Reading mutations in a nanobody against a Paramecium PH domain protein

The target is a PH domain-containing protein from Paramecium, and the sequence used here may be just one domain of it.

Target sequence: MDTHKYVKAGEVFVKHHKFGVEKIRLVYIIDDILYWTKPEDFNKQKPKGKIKLEDILQIENGLKKAKKIKDLERASNCFSIITKERTLELEASNIQIKNLWTNIINNILKKYSTPQQ

Starting nanobody (VHH): QVQLVESGGALVQPGGSLRLSCAASGFTVRNAFMRWYRQAPGKEREWVAAISGGDDSMTYEDSVKGRFTISRDDARNTVYLQMNSLKPEDTAVYYCAALPLTLLKRSTRRGLKEHWGQGTQVTVSS

Here is the predicted structure of the unmutated complex.
């Protein structure tokens, strides 16, 4: 399935920080580690941070800690990746990309959770 | 000024092929995240295919894998969607969309702003 190649190449998101700070990041997944880097870092030489997918507790709609977005369309494109150590808060360019990435990540997370009956 | 112009939509019989083109101006397709979407009457728009900037990695929605191929021609500044083995359920208006990297720095206060073409109609009917 080409999903591995797609998430390895990555997509652009807005990464939300405290106090309304917004940064544009290239987000990608290699070997079950989610990275983010500057959007121009195509060679992925200097990632700014990472999260192991196995450390993710849950993915929730919307922003958890960052300033709320008043634009309803933008707000619907947001999701939070929650771990014990941090919460990564992302905004996709549209709802289709948000749903695509949350679905891909949730499917990967199934291998770290209780087996299906 | 950013502009995307789709072309190549037509009426075809099931099993037929079409190639859609998306000609871009105002940015370089190599330095953009380029995507195809489609919208059938009465349905929500859905993502179809994407080609990433820089490394030409491609991905497809499950129902079109093996039948559709996205590609990029840097010299013509154009993205293509080759559609083979067309089915009636592929009937839709197809849209090209772009997220140019050079324009991203300007849009953070308003979110990521995709640029869209006006669409091209594909109809698959016996």
């Amino acid at each position: 399935m080409d999903t591995h190649k797609y998430v390895k190449a990555g997509e652009v998101f807005v990464k939300h920080h405290k106090f309304g700070v917004e940064k544009i990041r290239l987000v990608y997944i290699i070997d079950d580690i989610l990275y983010w880097t500057k959007p121009e870092d195509f060679n992925k030489q200097k990632p700014k941070g990472k999260i192991k997918l196995e450390d993710i507790l849950q993915i929730e709609n919307g922003l958890k800690k960052a300033k709320k977005i008043k634009d309803l369309e933008r707000a619907s494109n947001c999701f939070s990746i929650i771990t014990k150590e941090r919460t990564l808060e992302l905004e996709a360019s549209n709802i289709q990309i948000k749903n695509l990435w949350t679905n891909i990540i949730n499917n990967i997370l199934k291998k770290y959770s209780t087996p299906q009956q | 000024q950013v502009q995307l112009v789709e072309s190549g939509g037509a009426l075809v019989q099931p099993g037929g092929s079409l190639r859609l083109s998306c000609a871009a101006s105002g940015f370089t397709v190599r330095n953009a995240f380029m995507r195809w979407y489609r919208q059938a009457p009465g349905k929500e728009r859905e993502w179809v295919a994407a080609i990433s900037g820089g490394d030409d990695s491609m991905t497809y929605e499950d129902s079109v894998k093996g039948r559709f191929t996205i590609s990029r021609d840097d010299a013509r500044n154009t993205v293509y969607l080759q559609m083979n083995s067309l089915k009636p359920e592929d009937t839709a208006v197809y849209y090209c969309a772009a997220l140019p990297l050079t324009l991203l720095k300007r849009s953070t206060r308003r979110g990521l702003k995709e640029h869209w073409g006006q669409g091209t109609q594909v109809t698959v009917s016996s």

The site includes target strands carrying Glu11, Val12, Phe13, Val14, Ile24 and Leu26. Target helices add Lys5, Tyr6, Ala9, Arg74, Gln96 and Ile97, and loops add Pro39, Phe42, Ser93 and Asn94. Numbering is sequential along each chain and follows no antibody scheme.

All structures here are predicted, and every outcome is computed from them rather than measured. Each variant is compared with the best design so far, called the parent sequence. Mutations are always in the binder.

Problem 1. In CDR2, Gly54 grazes target Phe42, and Asp55 grazes target Ala9 and Lys44. If we introduce G54L and D55T, should we expect the binder to improve?

Solution. Yes, improvement is expected, and both mutations enter the parent sequence. Both new residues rest against target Phe42. Binder Leu104 gains target Pro39, while binder Phe33 and Leu101 lose target Leu26 and Phe42, respectively. Covering the aromatic ring probably helps, though neither mutation can be credited alone.

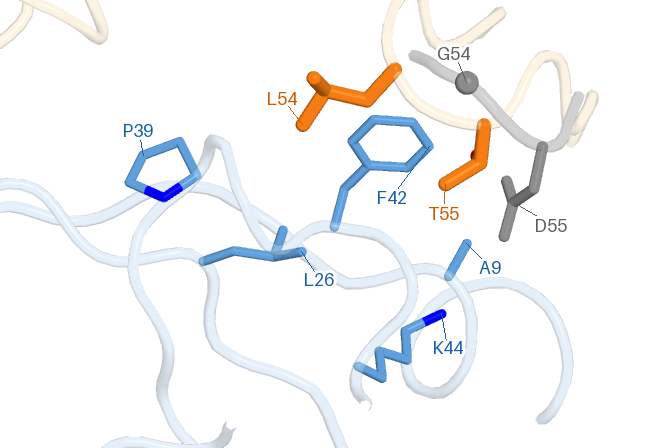
G54L and D55T near target Ala9 and Phe42, with old side chains gray, new ones orange and target residues blue. Each close-up shows one of several predicted models, with close polar atoms joined by dashes; a bond that most other predictions lack is treated as absent in the text.

Problem 2. Binder Leu54 lies against target Phe42. In CDR3, Arg109 hydrogen-bonds to the backbone of target Gly20 and makes a backbone hydrogen bond with target Arg74. Does L54I with R109L favour binding or disfavour it?

Solution. The pair is predicted to disfavour it. Ile54 still meets target Phe42, but Leu109 only brushes target Glu22 and Arg74. The missing hydrogen bonds are a likely cause, although the altered branching at 54 may contribute.

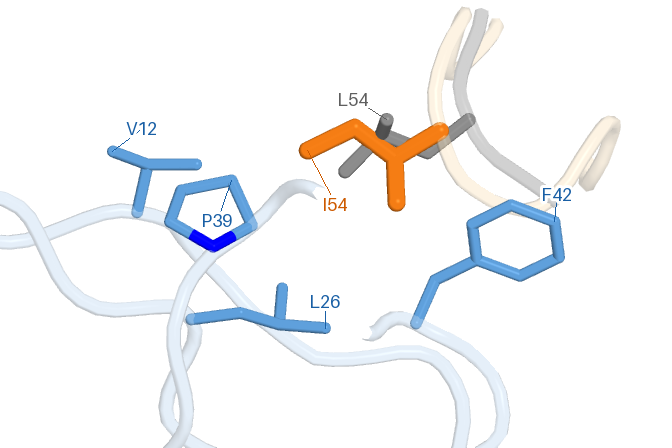
L54I among target Val12, Leu26, Pro39 and Phe42.

Problem 3. Phe33 in CDR1 touches target Val12, while Leu112 in CDR3 nestles among target Val12, Phe13, Val14, Ile24 and Ser93. Should the variant with F33L and L112Y be considered a downgrade from the parent sequence?

Solution. Yes, a large predicted downgrade. Leu33 keeps target Val12, but Tyr112 finds no stable contact, the binder shifts, and its Arg109 loses the bond to target Arg74. Tyrosine may be too bulky for the space leucine fills.

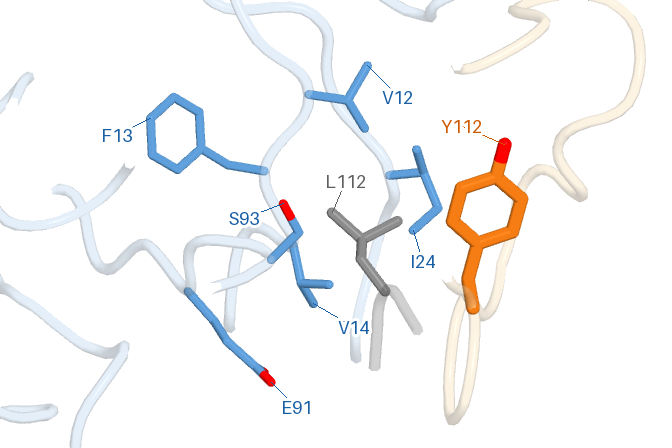
L112Y beside target Val12, Phe13, Val14, Ile24 and Ser93.

Problem 4. Binder Phe33 touches target Val12, and Leu104 in CDR3 spans target Val12, Ile24 and Pro39. Is the effect of F33K with L104F on affinity positive, negative, or null?

Solution. Strongly negative, as modelled. Lys33 hydrogen-bonds to the backbone of target Gly10 and lies against Glu11, while Phe104 retains only target Ile24. Binder Leu99 and Leu101 now reach target Val12, but apparently cannot replace the original hydrophobic fit.

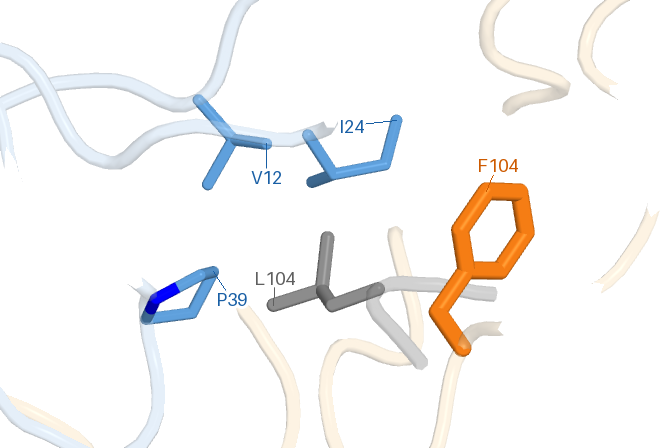
L104F with target Val12, Ile24 and Pro39.

Problem 5. Ser57 in CDR2 skims target Ala9. Glu114 in CDR3 contacts target Ser93 and hydrogen-bonds to Asn94. If we introduce S57V and E114T, should we expect improvement?

Solution. No, expect a steep decline. The variant cannot be placed reliably on the target, so its contacts are unknown. Threonine may be too short to reach target Asn94, but this pair alone cannot assign the blame.

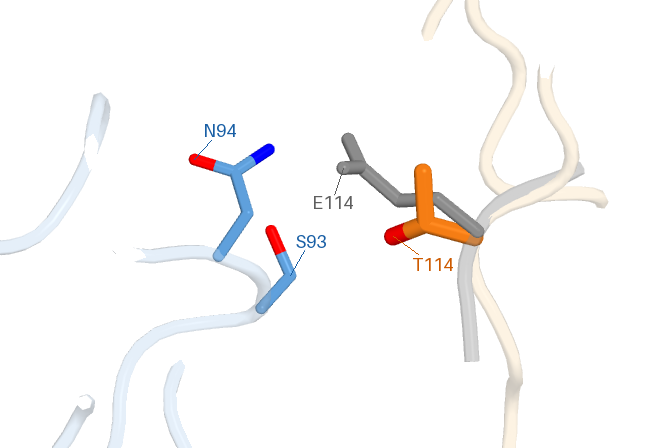
E114T near target Ser93 and Asn94, with the variant laid onto the earlier design's pose.

Problem 6. In CDR3, Gly111 lightly touches target Val14, Arg74 and Glu91, and Leu112 covers the target patch from Val12 to Val14. Does G111E with L112V favour binding or disfavour it?

Solution. It heavily disfavours predicted binding, and no dependable pose emerges. Valine may underfill the patch, or glutamate may crowd the loop and repel target Glu91.

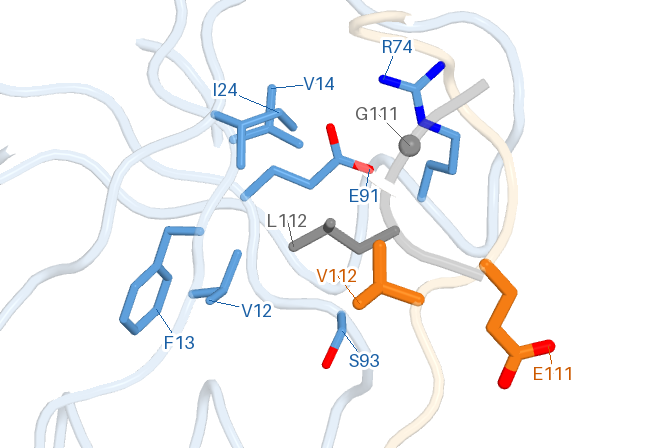
G111E and L112V near target Val12, Val14, Arg74 and Glu91.

Problem 7. Arg110 in CDR3 makes only glancing contact with target Arg74. Should the R110P variant be considered a downgrade?

Solution. Yes, a downgrade is predicted. Pro110 grazes target Glu22 and Arg74. Binder Arg45 and Gly111 gain backbone hydrogen bonds with target Gln96 and Glu22, respectively, but binder Arg109 loses its bond with target Arg74. Proline restricts the backbone and may bend this loop into a less suitable shape.

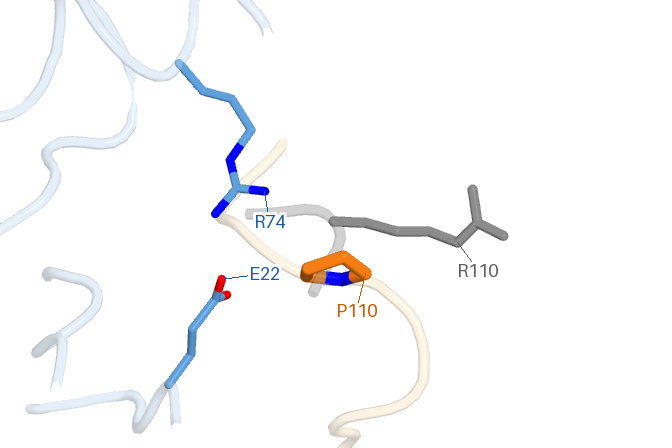
R110P beside target Glu22 and Arg74.

Problem 8. Binder Arg109 has hydrogen bonds with target Gly20 and Arg74. Is the effect of R109W on affinity positive, negative, or null?

Solution. The computed effect is sharply negative, with no trustworthy placement of the binder. This single mutation shows that the position matters. A rigid indole probably cannot reproduce the flexible polar reach of arginine, which fits the earlier decline involving leucine here.

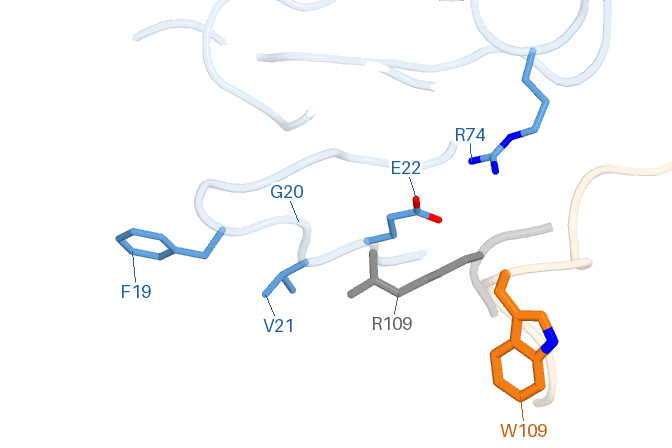
R109W near target Gly20, Glu22 and Arg74.

Problem 9. Ser52 in CDR2 has no consistent contact with the target. If we introduce S52N, should we expect the binder to improve?

Solution. Yes, improvement is expected, and S52N joins the parent sequence. Asn52 hydrogen-bonds to the backbone of target Ala9 and Gly10. Binder Thr108 gains target Ile24, while binder Leu104 loses target Pro39. The longer amide side chain seems to reach backbone groups that serine cannot.

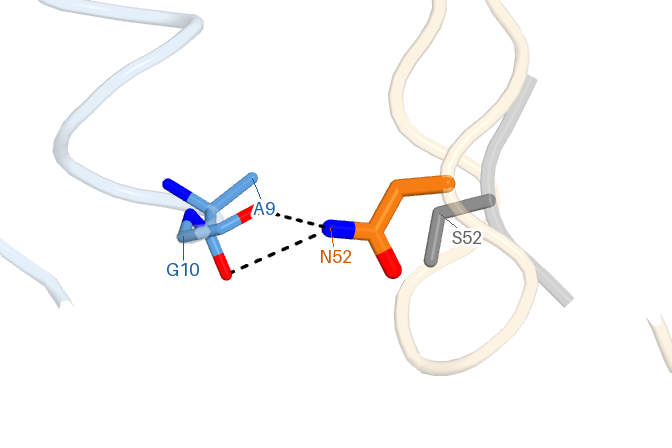
S52N with target Ala9 and Gly10.

Problem 10. Met58 in CDR2 forms a backbone hydrogen bond with target Lys5. Does M58T favour binding or disfavour it?

Solution. Neither, the prediction suggests, so Met58 stays. Thr58 makes the same bond, binder Phe33 gains target Glu11, and binder Arg45 loses target Gln96. A contact made through the backbone plausibly depends little on the side chain.

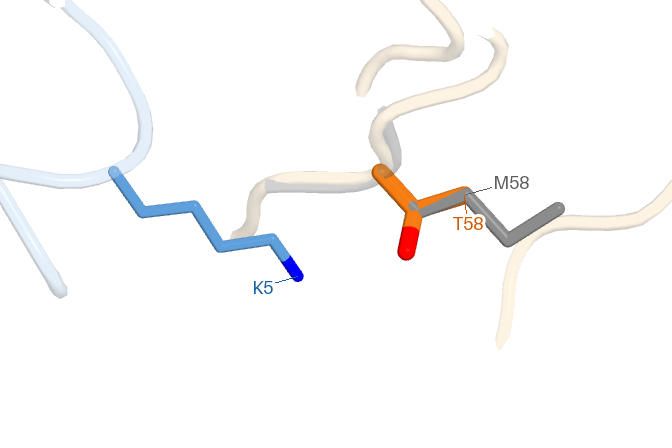
M58T beside target Lys5.

Problem 11. Binder Phe33 rests on target Val12. Should the F33E variant be considered a downgrade from the parent sequence?

Solution. Yes, a severe one in the model. Glu33 sits close to the like charge of target Glu11. Binder Asn52 loses both its hydrogen bonds, and binder Arg45 leaves target Gln96. Repulsion probably contributes, but variants containing lysine or leucine here also fare badly, so the aromatic ring itself may matter.

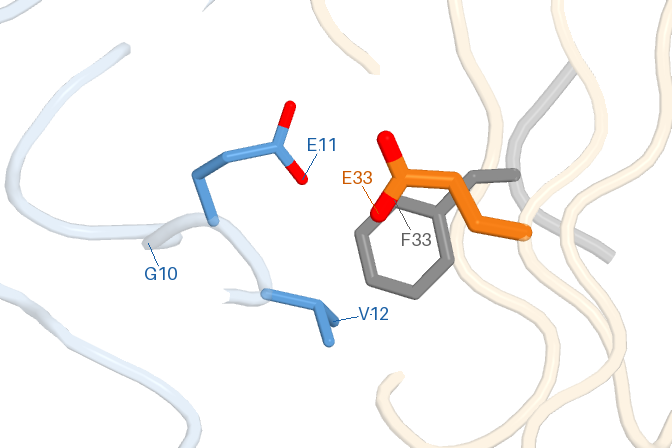
F33E near target Gly10, Glu11 and Val12.

Problem 12. Arg35 in CDR1 forms a salt bridge with target Glu11, hydrogen-bonds to Ser93 and leans on Ile97. Leu99 in CDR3 touches target Val12. Is the effect of R35K with L99K on affinity positive, negative, or null?

Solution. Very negative, by prediction, and the pose becomes uncertain. Lysine keeps the charge at 35 but lacks the branched guanidinium that can engage several partners. At 99 it may bring charge onto a hydrophobic surface. Either could explain the loss.

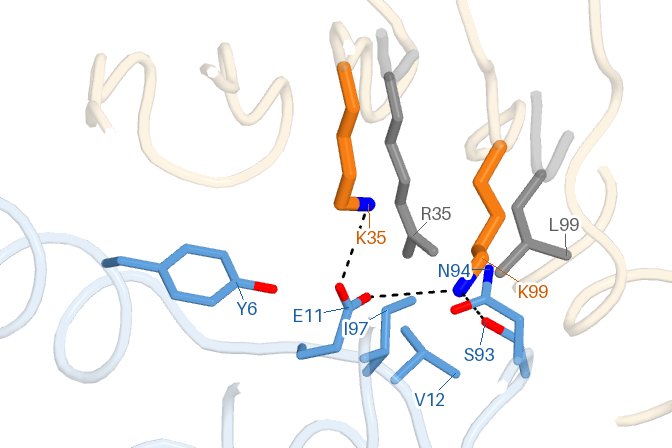
R35K and L99K near target Glu11, Val12, Ser93 and Ile97.

Problem 13. Binder Asn52 bonds to the target backbone at Ala9 and Gly10, and binder Leu54 now contacts target Leu26 and Phe42. If we introduce N52L and L54N, should we expect improvement?

Solution. No, expect a large decline. Leu52 touches target Ala9 without hydrogen bonds, and Asn54 keeps only target Phe42. Binder Arg35 loses its bond to target Ser93, and binder Tyr37 and Arg45 lose target Gln96. The swap appears to put polar and nonpolar groups each where the other is better suited.

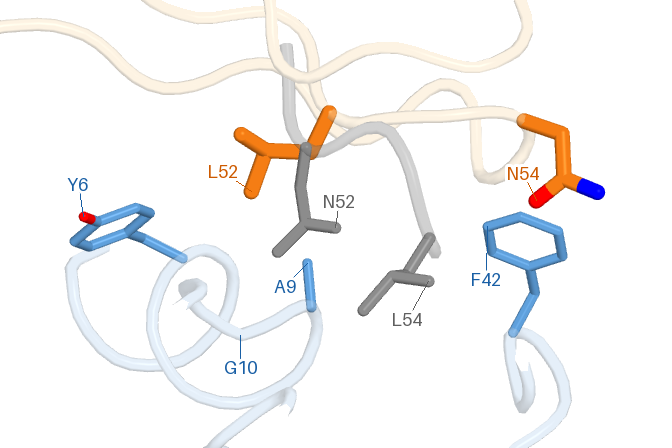
N52L and L54N near target Ala9, Gly10 and Phe42, with the old binder laid onto the new pose.

Problem 14. Binder Leu54 contacts target Leu26 and Phe42, and Thr108 in CDR3 contacts target Ile24. Does L54W with T108R favour binding or disfavour it?

Solution. It is expected to disfavour binding greatly. Trp54 meets target Val12 instead, and Arg108 only skims target Glu22 and Ile24. Binder Gly111 gains a backbone bond to target Glu22, but binder Arg45 loses target Gln96. Target Arg74 loses its bond with binder Arg109 and faces the like charge of binder Arg110. Excess bulk at 54 and a disturbed CDR3 are both plausible causes.

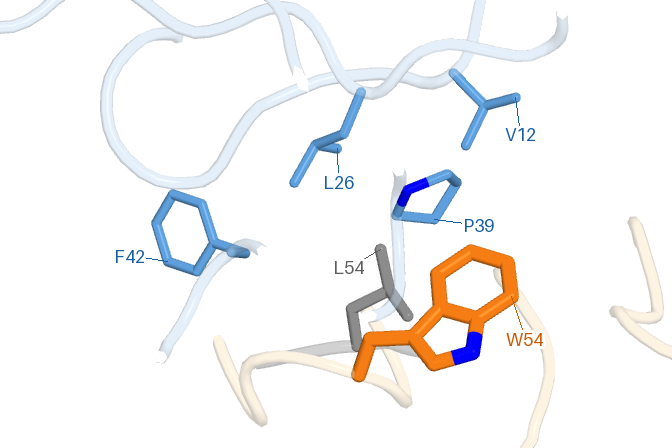
L54W among target Val12, Leu26, Pro39 and Phe42.

Problem 15. Thr59 in CDR2 lies against target Lys5 and Tyr6, while binder Leu112 covers its mostly hydrophobic patch. Should the variant with T59V and L112N count as a downgrade?

Solution. Yes, a major computed downgrade. Val59 keeps only target Tyr6, and Asn112 only target Ile24. Binder Phe33 gains target Glu11, but binder Arg35 and Arg45 lose target Ser93 and Gln96, respectively. A polar amide probably suits the patch poorly, though T59V may share the cost.

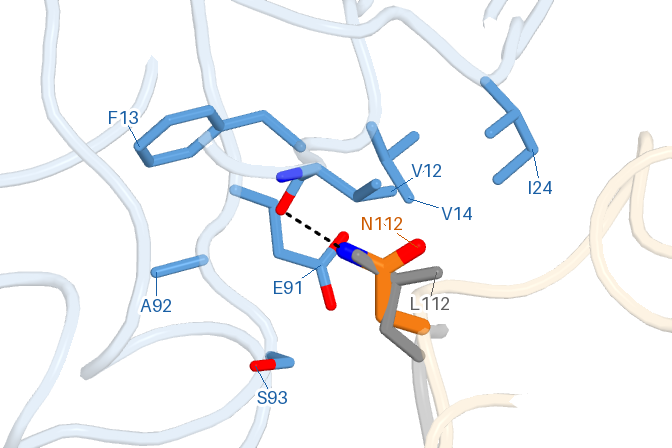
L112N beside target Val12, Phe13, Val14, Ile24 and Ser93.

Problem 16. Binder Leu54 touches target Leu26 and Phe42, whereas Ser107 in CDR3 has no lasting target contact. Is the effect of L54G with S107N on affinity positive, negative, or null?

Solution. Strongly negative in the prediction. Gly54 scarcely reaches target Phe42, and Asn107 finds no regular partner. Binder Phe33 gains target Leu26 and binder Leu101 gains target Pro39 and Glu40, while binder Tyr37 and Arg45 lose target Gln96. Losing leucine's hydrophobic cover is the likelier cause.

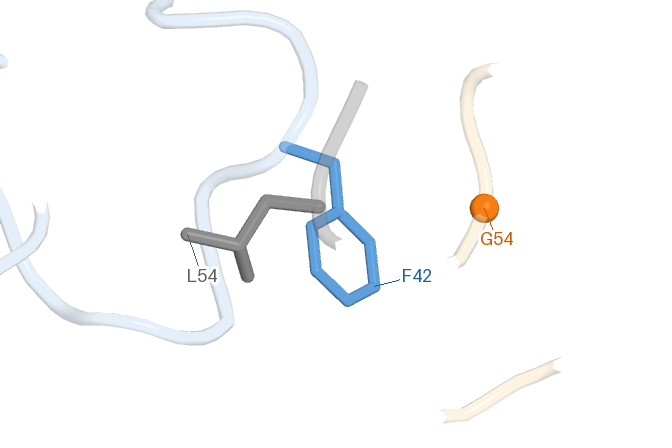
L54G beside target Phe42, with the old binder laid onto the new pose.

Problem 17. Binder Ser57 brushes target Lys5 and Ala9, and binder Thr108 rests on target Ile24. If we introduce S57V and T108L, should we expect improvement?

Solution. Yes, improvement is expected, and both mutations enter the parent sequence. Val57 settles against target Lys5 and Ala9, while Leu108 has no stable target contact. Valine's added nonpolar surface may explain the gain, although it is never tested alone. This also points to E114T as the likelier liability in Problem 5.

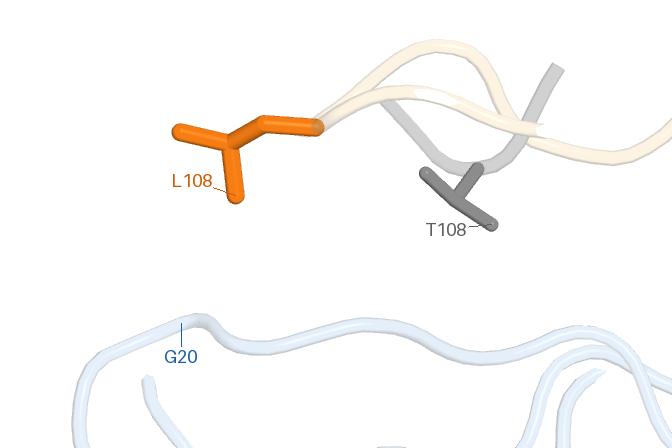
T108L with target Gly20, the old binder laid onto the new pose.

Problem 18. Binder Asn52 bonds to the backbone of target Ala9 and Gly10, and binder Val57 sits against target Lys5 and Ala9. Does N52E with V57D favour binding or disfavour it?

Solution. It strongly disfavours modelled binding. Glu52 touches target Ala9 without the hydrogen bonds, and Asp57 hardly reaches it. Binder Arg35 loses its bond to target Ser93, and binder Leu54 loses target Leu26 and Pro39. Carboxylates probably suit neither position, since they cannot donate hydrogen bonds and are costly to bury.

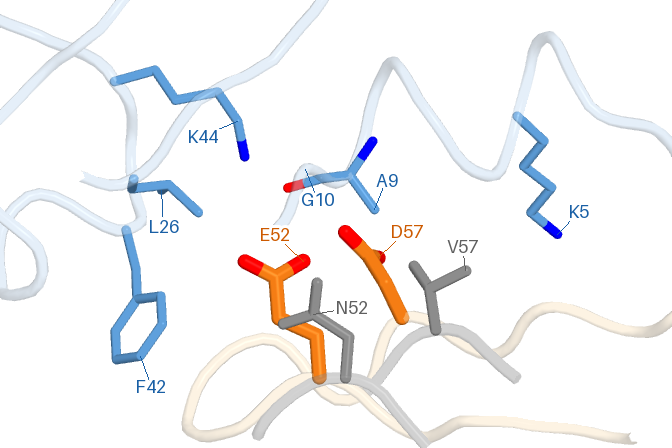
N52E and V57D near target Lys5, Ala9 and Gly10.

The best design overall is the variant from Problem 17. It carries S52N, G54L, D55T, S57V and T108L, is predicted to be far better than the start, and has a confidently modelled interface.

Final sequence: QVQLVESGGALVQPGGSLRLSCAASGFTVRNAFMRWYRQAPGKEREWVAAINGLTDVMTYEDSVKGRFTISRDDARNTVYLQMNSLKPEDTAVYYCAALPLTLLKRSLRRGLKEHWGQGTQVTVSS

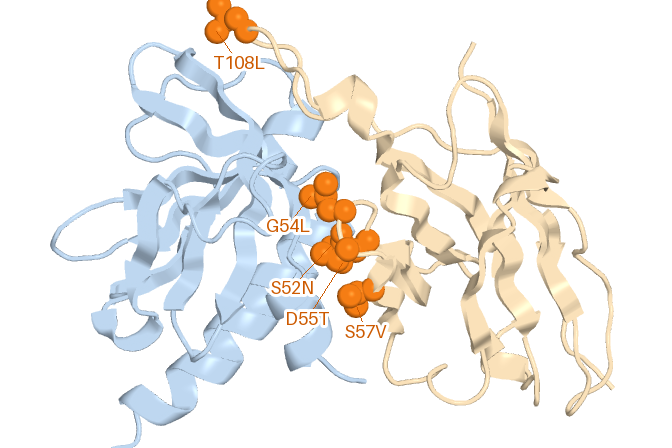
The whole final complex, with the target pale blue, the binder pale orange and side chains that differ from the start as orange spheres.

The predictions favour hydrophobic side chains of well-matched size over the target strands: binder Phe33 on target Val12, binder Leu104 on target Val12 and Ile24, and binder Leu112 across target Val12 to Val14, Ile24 and Ser93. In CDR2 they favour Leu54 and Thr55 around target Phe42, a small nonpolar residue at 57 against target Lys5 and Ala9, and an amide at 52 that reaches the target backbone.

They also favour keeping the binder's polar contacts: Arg35 with target Glu11 and Ser93, Glu114 with target Asn94, and Arg109 with its backbone bond to target Arg74. Binder framework residues, left unmutated, add contacts with target Met1, Asn94 and Gln96, while binder position 58 tolerates threonine.

The changes to avoid, on these predictions, are charge at 33, acids at 52 and 57, tryptophan at 109, proline at 110, and larger, smaller or polar replacements for Leu54 and Leu112. The evidence is firmest for S52N, F33E, R109W and R110P, each tested alone, while the other preferences are inferred from paired mutations.